The feature that stands out most at this site is a glutamate on a target helix, with an aspartate a turn before it, a second glutamate in a nearby loop, and apolar patches on either side. The target is a CheX-like domain-containing protein from Betaproteobacteria, and the binder is an 81-residue helical minibinder. Everything here, poses and binding outcomes alike, comes from a structure prediction model; no assay has measured any of it.

Target sequence: MATLNETDLKLFVDSIRTYLKVTTRQEPQITSAFLGTEDLEGFEFNGIVTFSGSHNGHVVVSMPARLVREILLLQHETDLRDSNLLDAVGEIANTLAGNARKSLGSELDISVPVKVQGLNGIKARVRKHPYVITLRWNHYEAMVCVDMDRRH

Starting binder: SAEEFRAVYRLHRKIRRAIWALKRQGGINEEEKERIRKMIMRLIRFYRRARDPTLKELIREYLEDLADDLGSDEIDRLIDR

Modelled complex:
Amino acid sequence: MATLNETDLKLFVDSIRTYLKVTTRQEPQITSAFLGTEDLEGFEFNGIVTFSGSHNGHVVVSMPARLVREILLLQHETDLRDSNLLDAVGEIANTLAGNARKSLGSELDISVPVKVQGLNGIKARVRKHPYVITLRWNHYEAMVCVDMDRRH
Amino acid sequence: SAEEFRAVYRLHRKIRRAIWALKRQGGINEEEKERIRKMIMRLIRFYRRARDPTLKELIREYLEDLADDLGSDEIDRLIDR
Repeated sequence: MATLNETDLKLFVDSIRTYLKVTTRQEPQITSAFLGTEDLEGFEFNGIVTFSGSHNGHVVVSMPARLVREILLLQHETDLRDSNLLDAVGEIANTLAGNARKSLGSELDISVPVKVQGLNGIKARVRKHPYVITLRWNHYEAMVCVDMDRRH
Repeated sequence: SAEEFRAVYRLHRKIRRAIWALKRQGGINEEEKERIRKMIMRLIRFYRRARDPTLKELIREYLEDLADDLGSDEIDRLIDR
């Protein structure tokens, strides 16, 4: 019965907001935060980091191609192939997971990122009712999904 | 400058990819560890030279990311110098 508490959810909200603000110089608008359903559908590019140790679960960063492309262009990237878009969302997921580990303690282990292309990428990783953070950045929507359970 | 931002973005991505490759190998390649350390020292030099506060903030965030990736406070000690 481990429910993601308000402090833990705020951690991920603050992390994605800070990431986009610092790396692109454009702050996103967090548009909602809610408990999702099993039928949740995200965007085409998904970066996934798995939690183990003190917590089990994962974080998913889900973004449409145009958003990821704009982030890469702001970073002076010339390679806009789908493989580099996937790498980019994996990098973002890794940053969010690393921030979680920093805040929740060294007993939280995080995986190297896994990258999944397709609208069903979230379903492959989420077990029940993930916490869903939606945001808007530069007119594009994106999603961060968090599914974490404390082991003790 | 724009040149400094570009160099910092590129270096950070290069370091992060090298760390992930090392982790997939089980973390035992000492030559790769030394290469990563040298690249992090280059990023720290960018931090120390940076006069633009926006650039300093970016580099600080990147160094914190890398410290999390490595599970080490060695980077934090180097920043304080």

That glutamate is the target's Glu91, the aspartate is Asp87 and the loop glutamate is Glu77. In the starting model, binder helix 1 brings Arg13, Arg16 and Arg17 to this acidic patch, while Trp20 lies against Glu91, Asn94, Val112 and Pro113. Binder helix 3 covers the other side: Leu58 sits on the target's Val22 and Thr23, and Asp65 hydrogen-bonds to Thr95. The target also has basic residues at the edges, namely Arg25, Arg101, Lys102 and Lys115. Each variant below is compared with the incumbent, the best design so far.

The first variant is D65N/G71L, one edit on helix 3 and one in the loop after it. In silico, its affinity improves over the incumbent's. Asp65 hydrogen-bonds to the target's Thr95 and packs against it; Asn65 keeps only the packing. Gly71 grazes Arg101, and Leu71 makes no lasting contact at all. The visible contacts don't explain the gain, and the two edits can't be separated. Both carry forward.

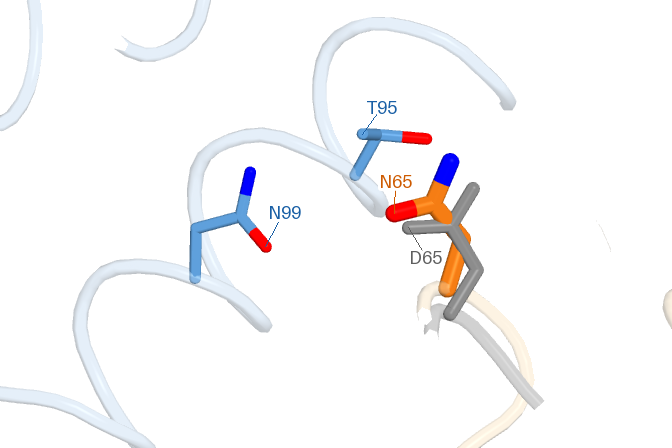
Close-up of D65N, with the old side chain in gray, the new one in orange and the target's Thr95 and Asn99 in blue. These views use one predicted model apiece and draw its polar contacts as dashes; some don't hold up in repeat predictions, and the text doesn't count them.

Next is R13Q/R17I, in the middle of helix 1. The likely effect is that binding gets much weaker. In the incumbent, Arg13 forms salt bridges with the target's Glu77 and Glu91 and hydrogen-bonds to Asn84, while Arg17 pairs with Asp87 and also reaches Asn84. The model finds no reliable placement for the variant, so there are no new contacts to read. A fair inference is that removing two positive charges facing an acidic patch costs a lot, though the share of each is unknown. The incumbent stays.

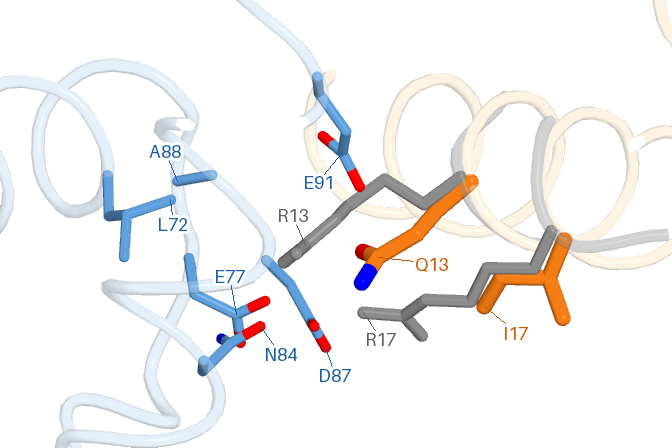
Close-up of R13Q and R17I laid onto the earlier design's pose, with the target's Leu72, Glu77, Asn84, Asp87, Ala88 and Glu91.

H12Y is a single edit, also on helix 1. With Tyr12 introduced, the predicted affinity of the binder for the target rises sharply. His12 has no steady partner on the target. Tyr12 both hydrogen-bonds to Glu91 and packs on it, probably because tyrosine combines a broad aromatic ring with a polar hydroxyl. Around it, binder Tyr9 now packs on Leu72, and Arg13 gives up its salt bridges with Glu77 and Glu91. This edit stands alone, so the gain belongs to it, and Tyr12 joins the incumbent.

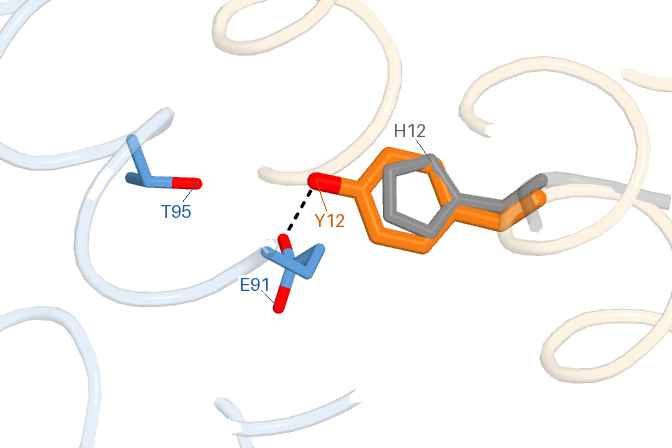
Close-up of H12Y beside the target's Glu91 and Thr95.

R13V/W20F changes two more helix 1 positions. Scoring of this pair against the target places it far below the incumbent in predicted binding. Arg13 now has a salt bridge with Asp87, a hydrogen bond to Asn84 and packing on Ala88 and Glu91. Trp20 spans Asp87, Gly90, Glu91, Val112 and Pro113, and hydrogen-bonds to Asn94. The variant has no dependable modelled pose. Valine can't supply a charge and phenylalanine can't hydrogen-bond through its side chain, which may be why, but the pair doesn't say which matters more. Neither edit is kept.

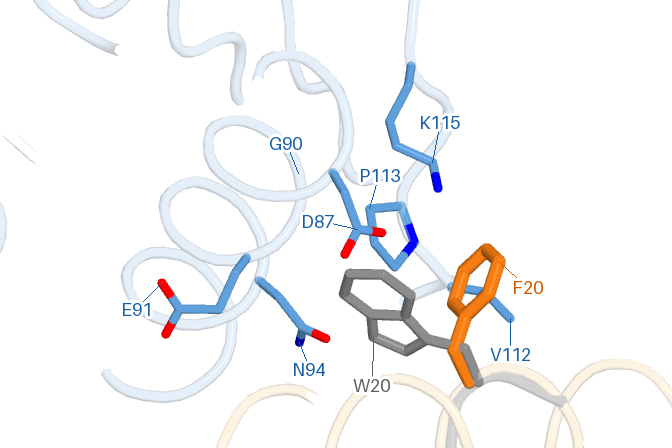
Close-up of W20F laid onto the earlier design's pose, with the target's Asp87, Gly90, Glu91, Asn94, Val112, Pro113 and Lys115.

R24H/L71Y touches the far end of helix 1 and the loop after helix 3. In silico, the variant's affinity declines heavily relative to the incumbent's. Arg24 packs on the target's Val112 despite sitting near the like-charged Lys115, and Leu71 now packs on Arg101. Again the model settles on no clear pose, so the contacts can't tell us what fails or which edit is responsible. Both are dropped.

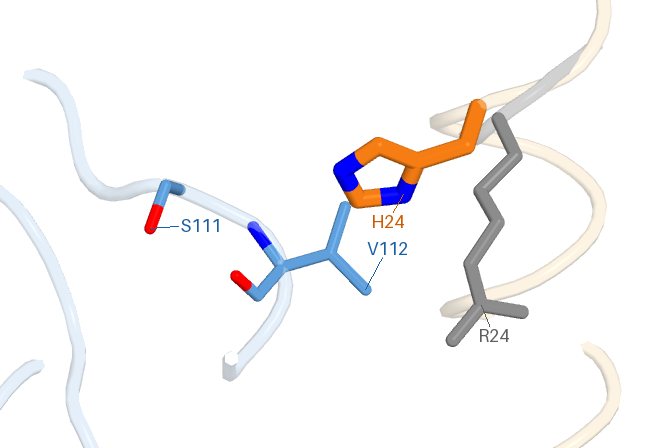
Close-up of R24H laid onto the earlier design's pose, with the target's Ser111 and Val112.

R13K/Y62F keeps the positive charge at 13 and removes a hydroxyl on helix 3. The likely effect is that binding gets much weaker. Arg13 loses its contacts with Asn84, Asp87, Ala88 and Glu91; Lys13 makes a salt bridge with Glu77 instead. Tyr62 hydrogen-bonds to the target's Gln75, whereas Phe62 packs on Thr23. One inference is that charge alone doesn't replace arginine's broader set of contacts, but the lost tyrosine hydroxyl could matter just as much. The incumbent is unchanged.

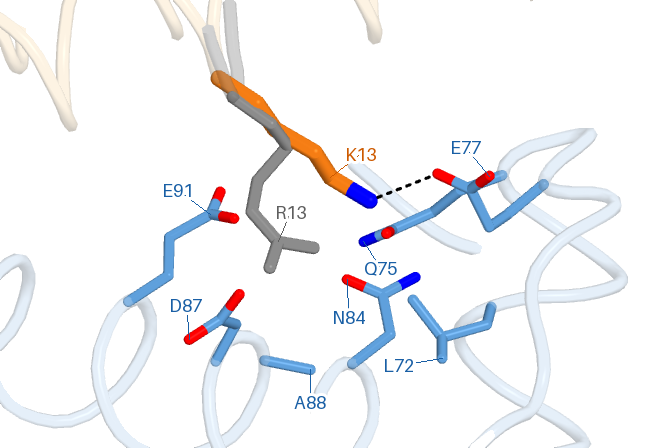
Close-up of R13K, with the target's Leu72, Gln75, Glu77, Asn84, Asp87, Ala88 and Glu91.

D69E, near the end of helix 3, stands alone. With it introduced, the predicted affinity for the target falls steeply. Asp69 hydrogen-bonds to Asn94. Glu69 loses that bond, and only its backbone hydrogen-bonds, to Arg101. Contacts from binder Arg16 and Asn65 to Thr95 disappear too. The charge is the same, so the extra length of glutamate is the likely problem. Asp69 stays.

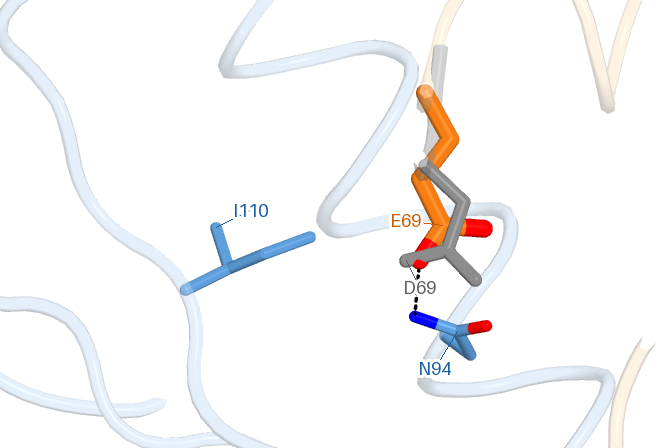
Close-up of D69E, with the target's Asn94 and Ile110.

E61F/D68N edits two more helix 3 positions. Scoring of the variant against the target places it above the incumbent in predicted binding. Glu61 packs on Val22 alone; Phe61 covers Tyr19, Val22 and Thr23. Asn68 keeps the packing of Asp68 on Gly98 and Lys102 and adds a hydrogen bond to Asn99. An apolar ring plausibly suits the Val22 patch better than a charged side chain does, though the two edits arrive together and share the credit. Both carry forward.

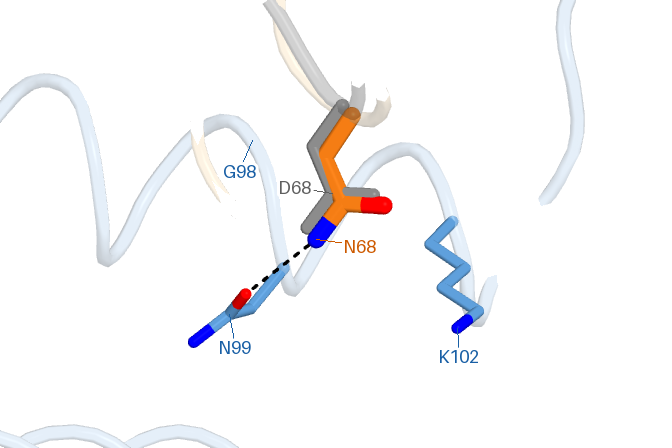
Close-up of D68N, with the target's Gly98, Asn99 and Lys102.

T54R sits at the start of helix 3. In silico, the variant's affinity is on par with the incumbent's. Thr54 packs on the target's Arg25, and Arg54 puts a like charge close to it. That should be mildly unfavorable, yet no net cost is predicted. With no gain, Thr54 remains.

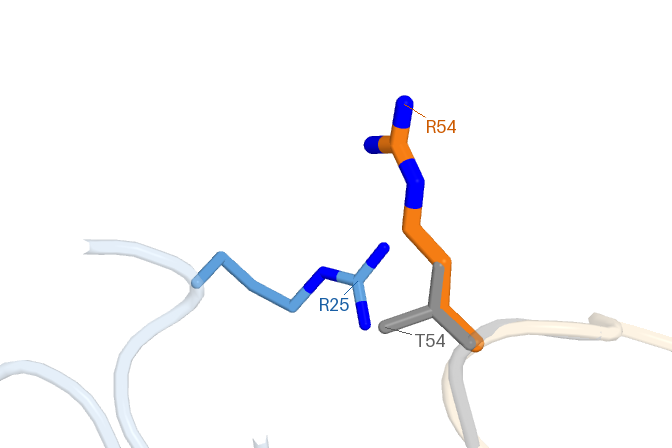
Close-up of T54R beside the target's Arg25.

A2G/L58F trims the start of helix 1 and enlarges a helix 3 side chain. The likely effect is that binding gets neither stronger nor weaker. Ala2 packs on His76, and Gly2 hardly reaches it. Leu58 covers Val22 and Thr23, while Phe58 covers both plus Arg25. A small loss and a small gain may offset each other, but the pair can't prove it. The incumbent stands.

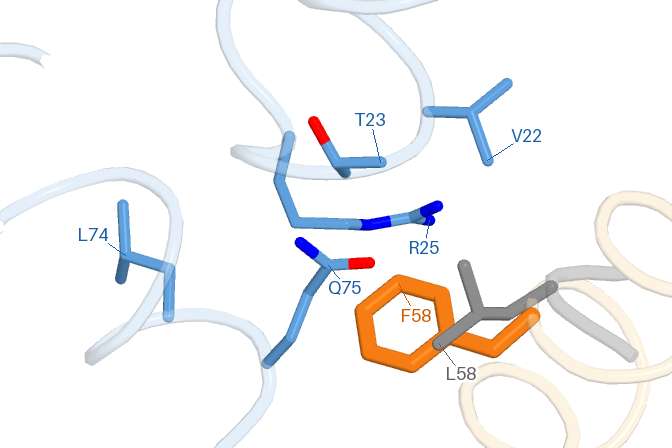
Close-up of L58F, with the target's Val22, Thr23, Arg25, Leu74 and Gln75.

R16K is a single edit facing Glu91. With it introduced, the predicted affinity holds steady. Arg16 has a salt bridge with Glu91, a hydrogen bond to Thr95 and packing on Asn94. Lys16 shows only a hydrogen bond to Asn94. Retained positive charge near an acidic patch may explain the tolerance. Arg16 stays in the incumbent.

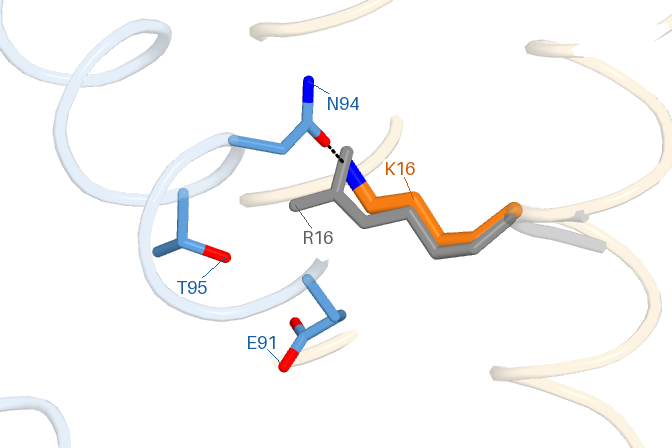
Close-up of R16K, with the target's Glu91, Asn94 and Thr95.

R48K/T54R pairs a helix 2 edit with the arginine seen earlier at 54. Scoring of it against the target places it level with the incumbent in predicted binding. Position 48 has no steady contact with the target before or after. Arg54 packs on Arg25 as Thr54 does, but with like charges close together. Neither edit is adopted.

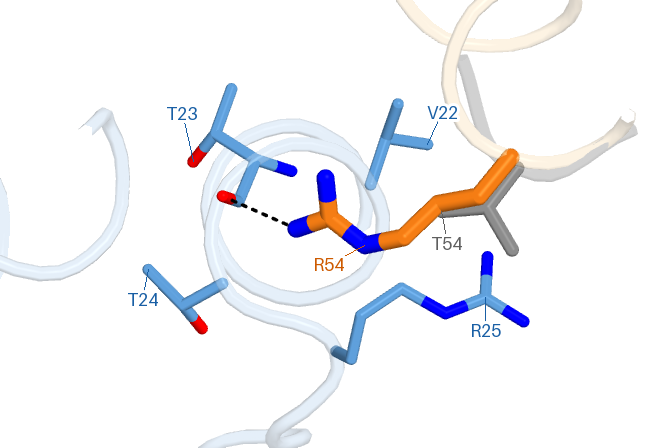
Close-up of T54R, with the target's Val22, Thr23, Thr24 and Arg25.

Y62S/D69V removes polar groups from two helix 3 positions. In silico, the variant's affinity declines relative to the incumbent's. Tyr62 loses its hydrogen bond to Gln75, as Ser62 has no steady contact. Val69 can't make the side-chain hydrogen bond that Asp69 makes to Asn94, though the backbone bond to Arg101 survives. Losing both polar links is a reasonable explanation, with the shares unknown. The incumbent stays.

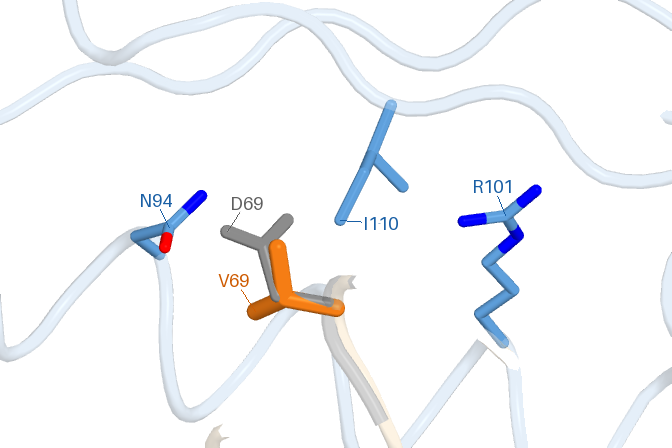
Close-up of D69V, with the target's Asn94, Arg101 and Ile110.

R6H/N65Y puts one edit on each main helix. The likely effect is that binding gets weaker. His6 keeps the hydrogen bond to the backbone of His76 but loses Arg6's packing there. Tyr65 actually gains contacts, hydrogen-bonding to Asn94 and packing on Thr95 and Gly98. Meanwhile, Tyr12 loses its hydrogen bond to Glu91. The bulkier residue at 65 may disturb its neighbors, but the contacts don't settle it. Both edits are dropped.

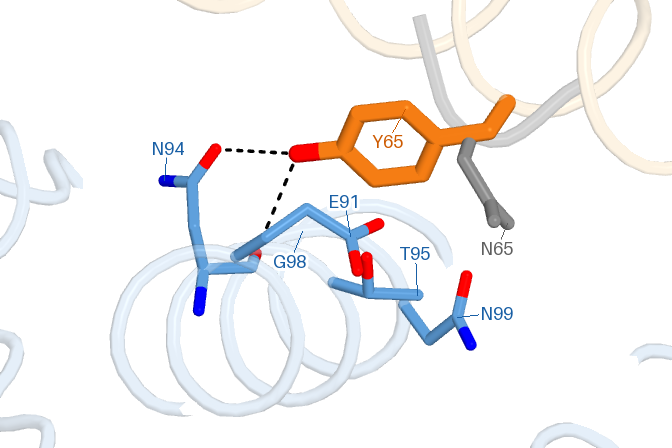
Close-up of N65Y, with the target's Glu91, Asn94, Thr95, Gly98 and Asn99.

N65H/L71I revisits two positions. With these edits introduced, the predicted affinity falls. His65 packs on Thr95 just as Asn65 does. Leu71 packs on Arg101 and Ser106, while Ile71 has no steady contact. The lost loop packing may contribute, but the pair leaves that open. Asn65 and Leu71 remain.

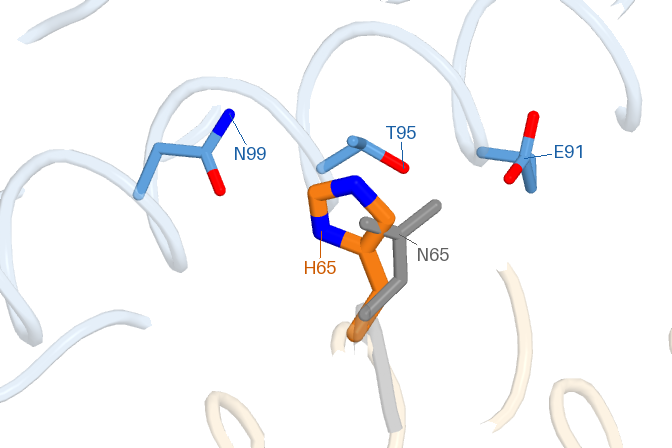
Close-up of N65H, with the target's Glu91, Thr95 and Asn99.

Y12I/Y62W replaces two tyrosines. Scoring of it against the target places it far below the incumbent in predicted binding. Ile12 has no steady contact where Tyr12 bonds to and packs on Glu91. Trp62 gains packing on Tyr19, Thr23 and Glu91 but loses the hydrogen bond to Gln75. Isoleucine has nothing polar to offer a glutamate, a likely part of the cost. Both tyrosines stay.

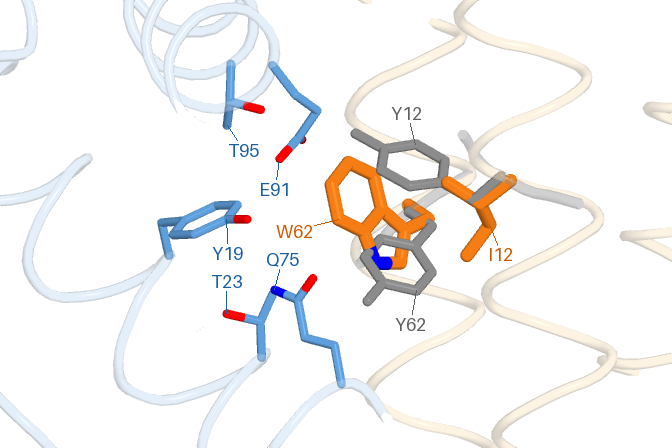
Close-up of Y62W and Y12I, with the target's Tyr19, Thr23, Gln75, Glu91 and Thr95.

Y12W/R16N alters both neighbors of Glu91 at once. In silico, the variant's affinity declines relative to the incumbent's. Trp12 only grazes Tyr19, Glu91 and Thr95, and Asn16 only grazes Glu91 and Asn94. The tyrosine's hydrogen bond and the arginine's salt bridge both vanish, which plausibly accounts for the drop. Neither edit is kept.

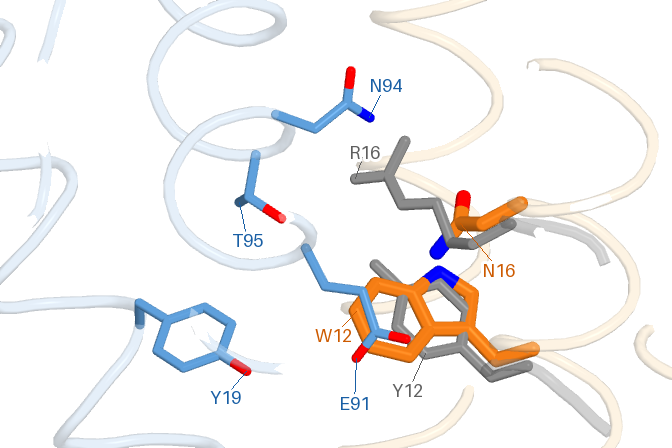
Close-up of R16N and Y12W, with the target's Tyr19, Glu91, Asn94 and Thr95.

The best design overall is therefore the start plus D65N/G71L, H12Y and E61F/D68N, with a predicted affinity far above the starting binder's.

Final binder: SAEEFRAVYRLYRKIRRAIWALKRQGGINEEEKERIRKMIMRLIRFYRRARDPTLKELIRFYLENLANDLLSDEIDRLIDR

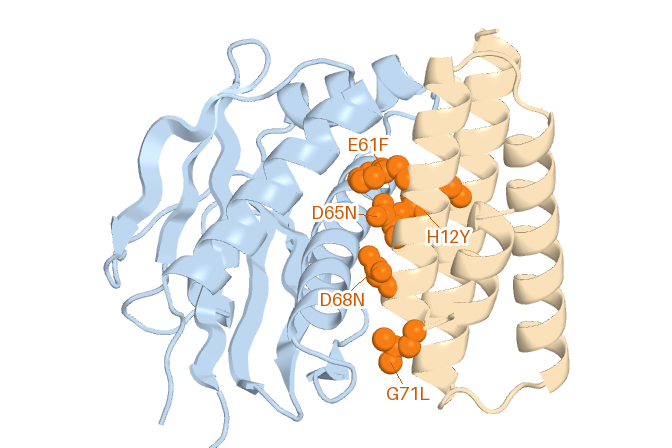
The whole final complex, with the target in pale blue, the binder in pale orange and the side chains that differ from the start shown as orange spheres.

So what does this target want? The predictions favor a helix 1 that answers the acidic patch with tyrosine at 12 and arginine at 13. Tyr12 has the clearest support: it wins alone, and isoleucine and tryptophan both lose, though each comes with a partner edit. Every replacement of Arg13, even lysine, goes with a large loss, but never in isolation. Position 16 seems to want positive charge, and lysine does as well as arginine. Keeping Arg17 and Trp20 is prudent, on evidence from paired edits only.

On helix 3, the predictions favor apolar side chains at 58 and 61 over Val22 and Thr23, with Leu or Phe equally acceptable at 58. Tyr62, with its hydrogen bond to Gln75, is worth keeping, as all three replacements appear in losing pairs. Asp69 wants to stay exactly that: one extra carbon is costly by itself. Asn65 and Asn68 look suitable, and so does Leu71 in the loop, though their separate contributions aren't known. Position 54 tolerates arginine without rewarding it.

The things to avoid are stripping positive charge from the face opposite Asp87 and Glu91, lengthening Asp69, and judging an edit by its contacts alone, since N65Y adds several in a variant predicted to bind worse.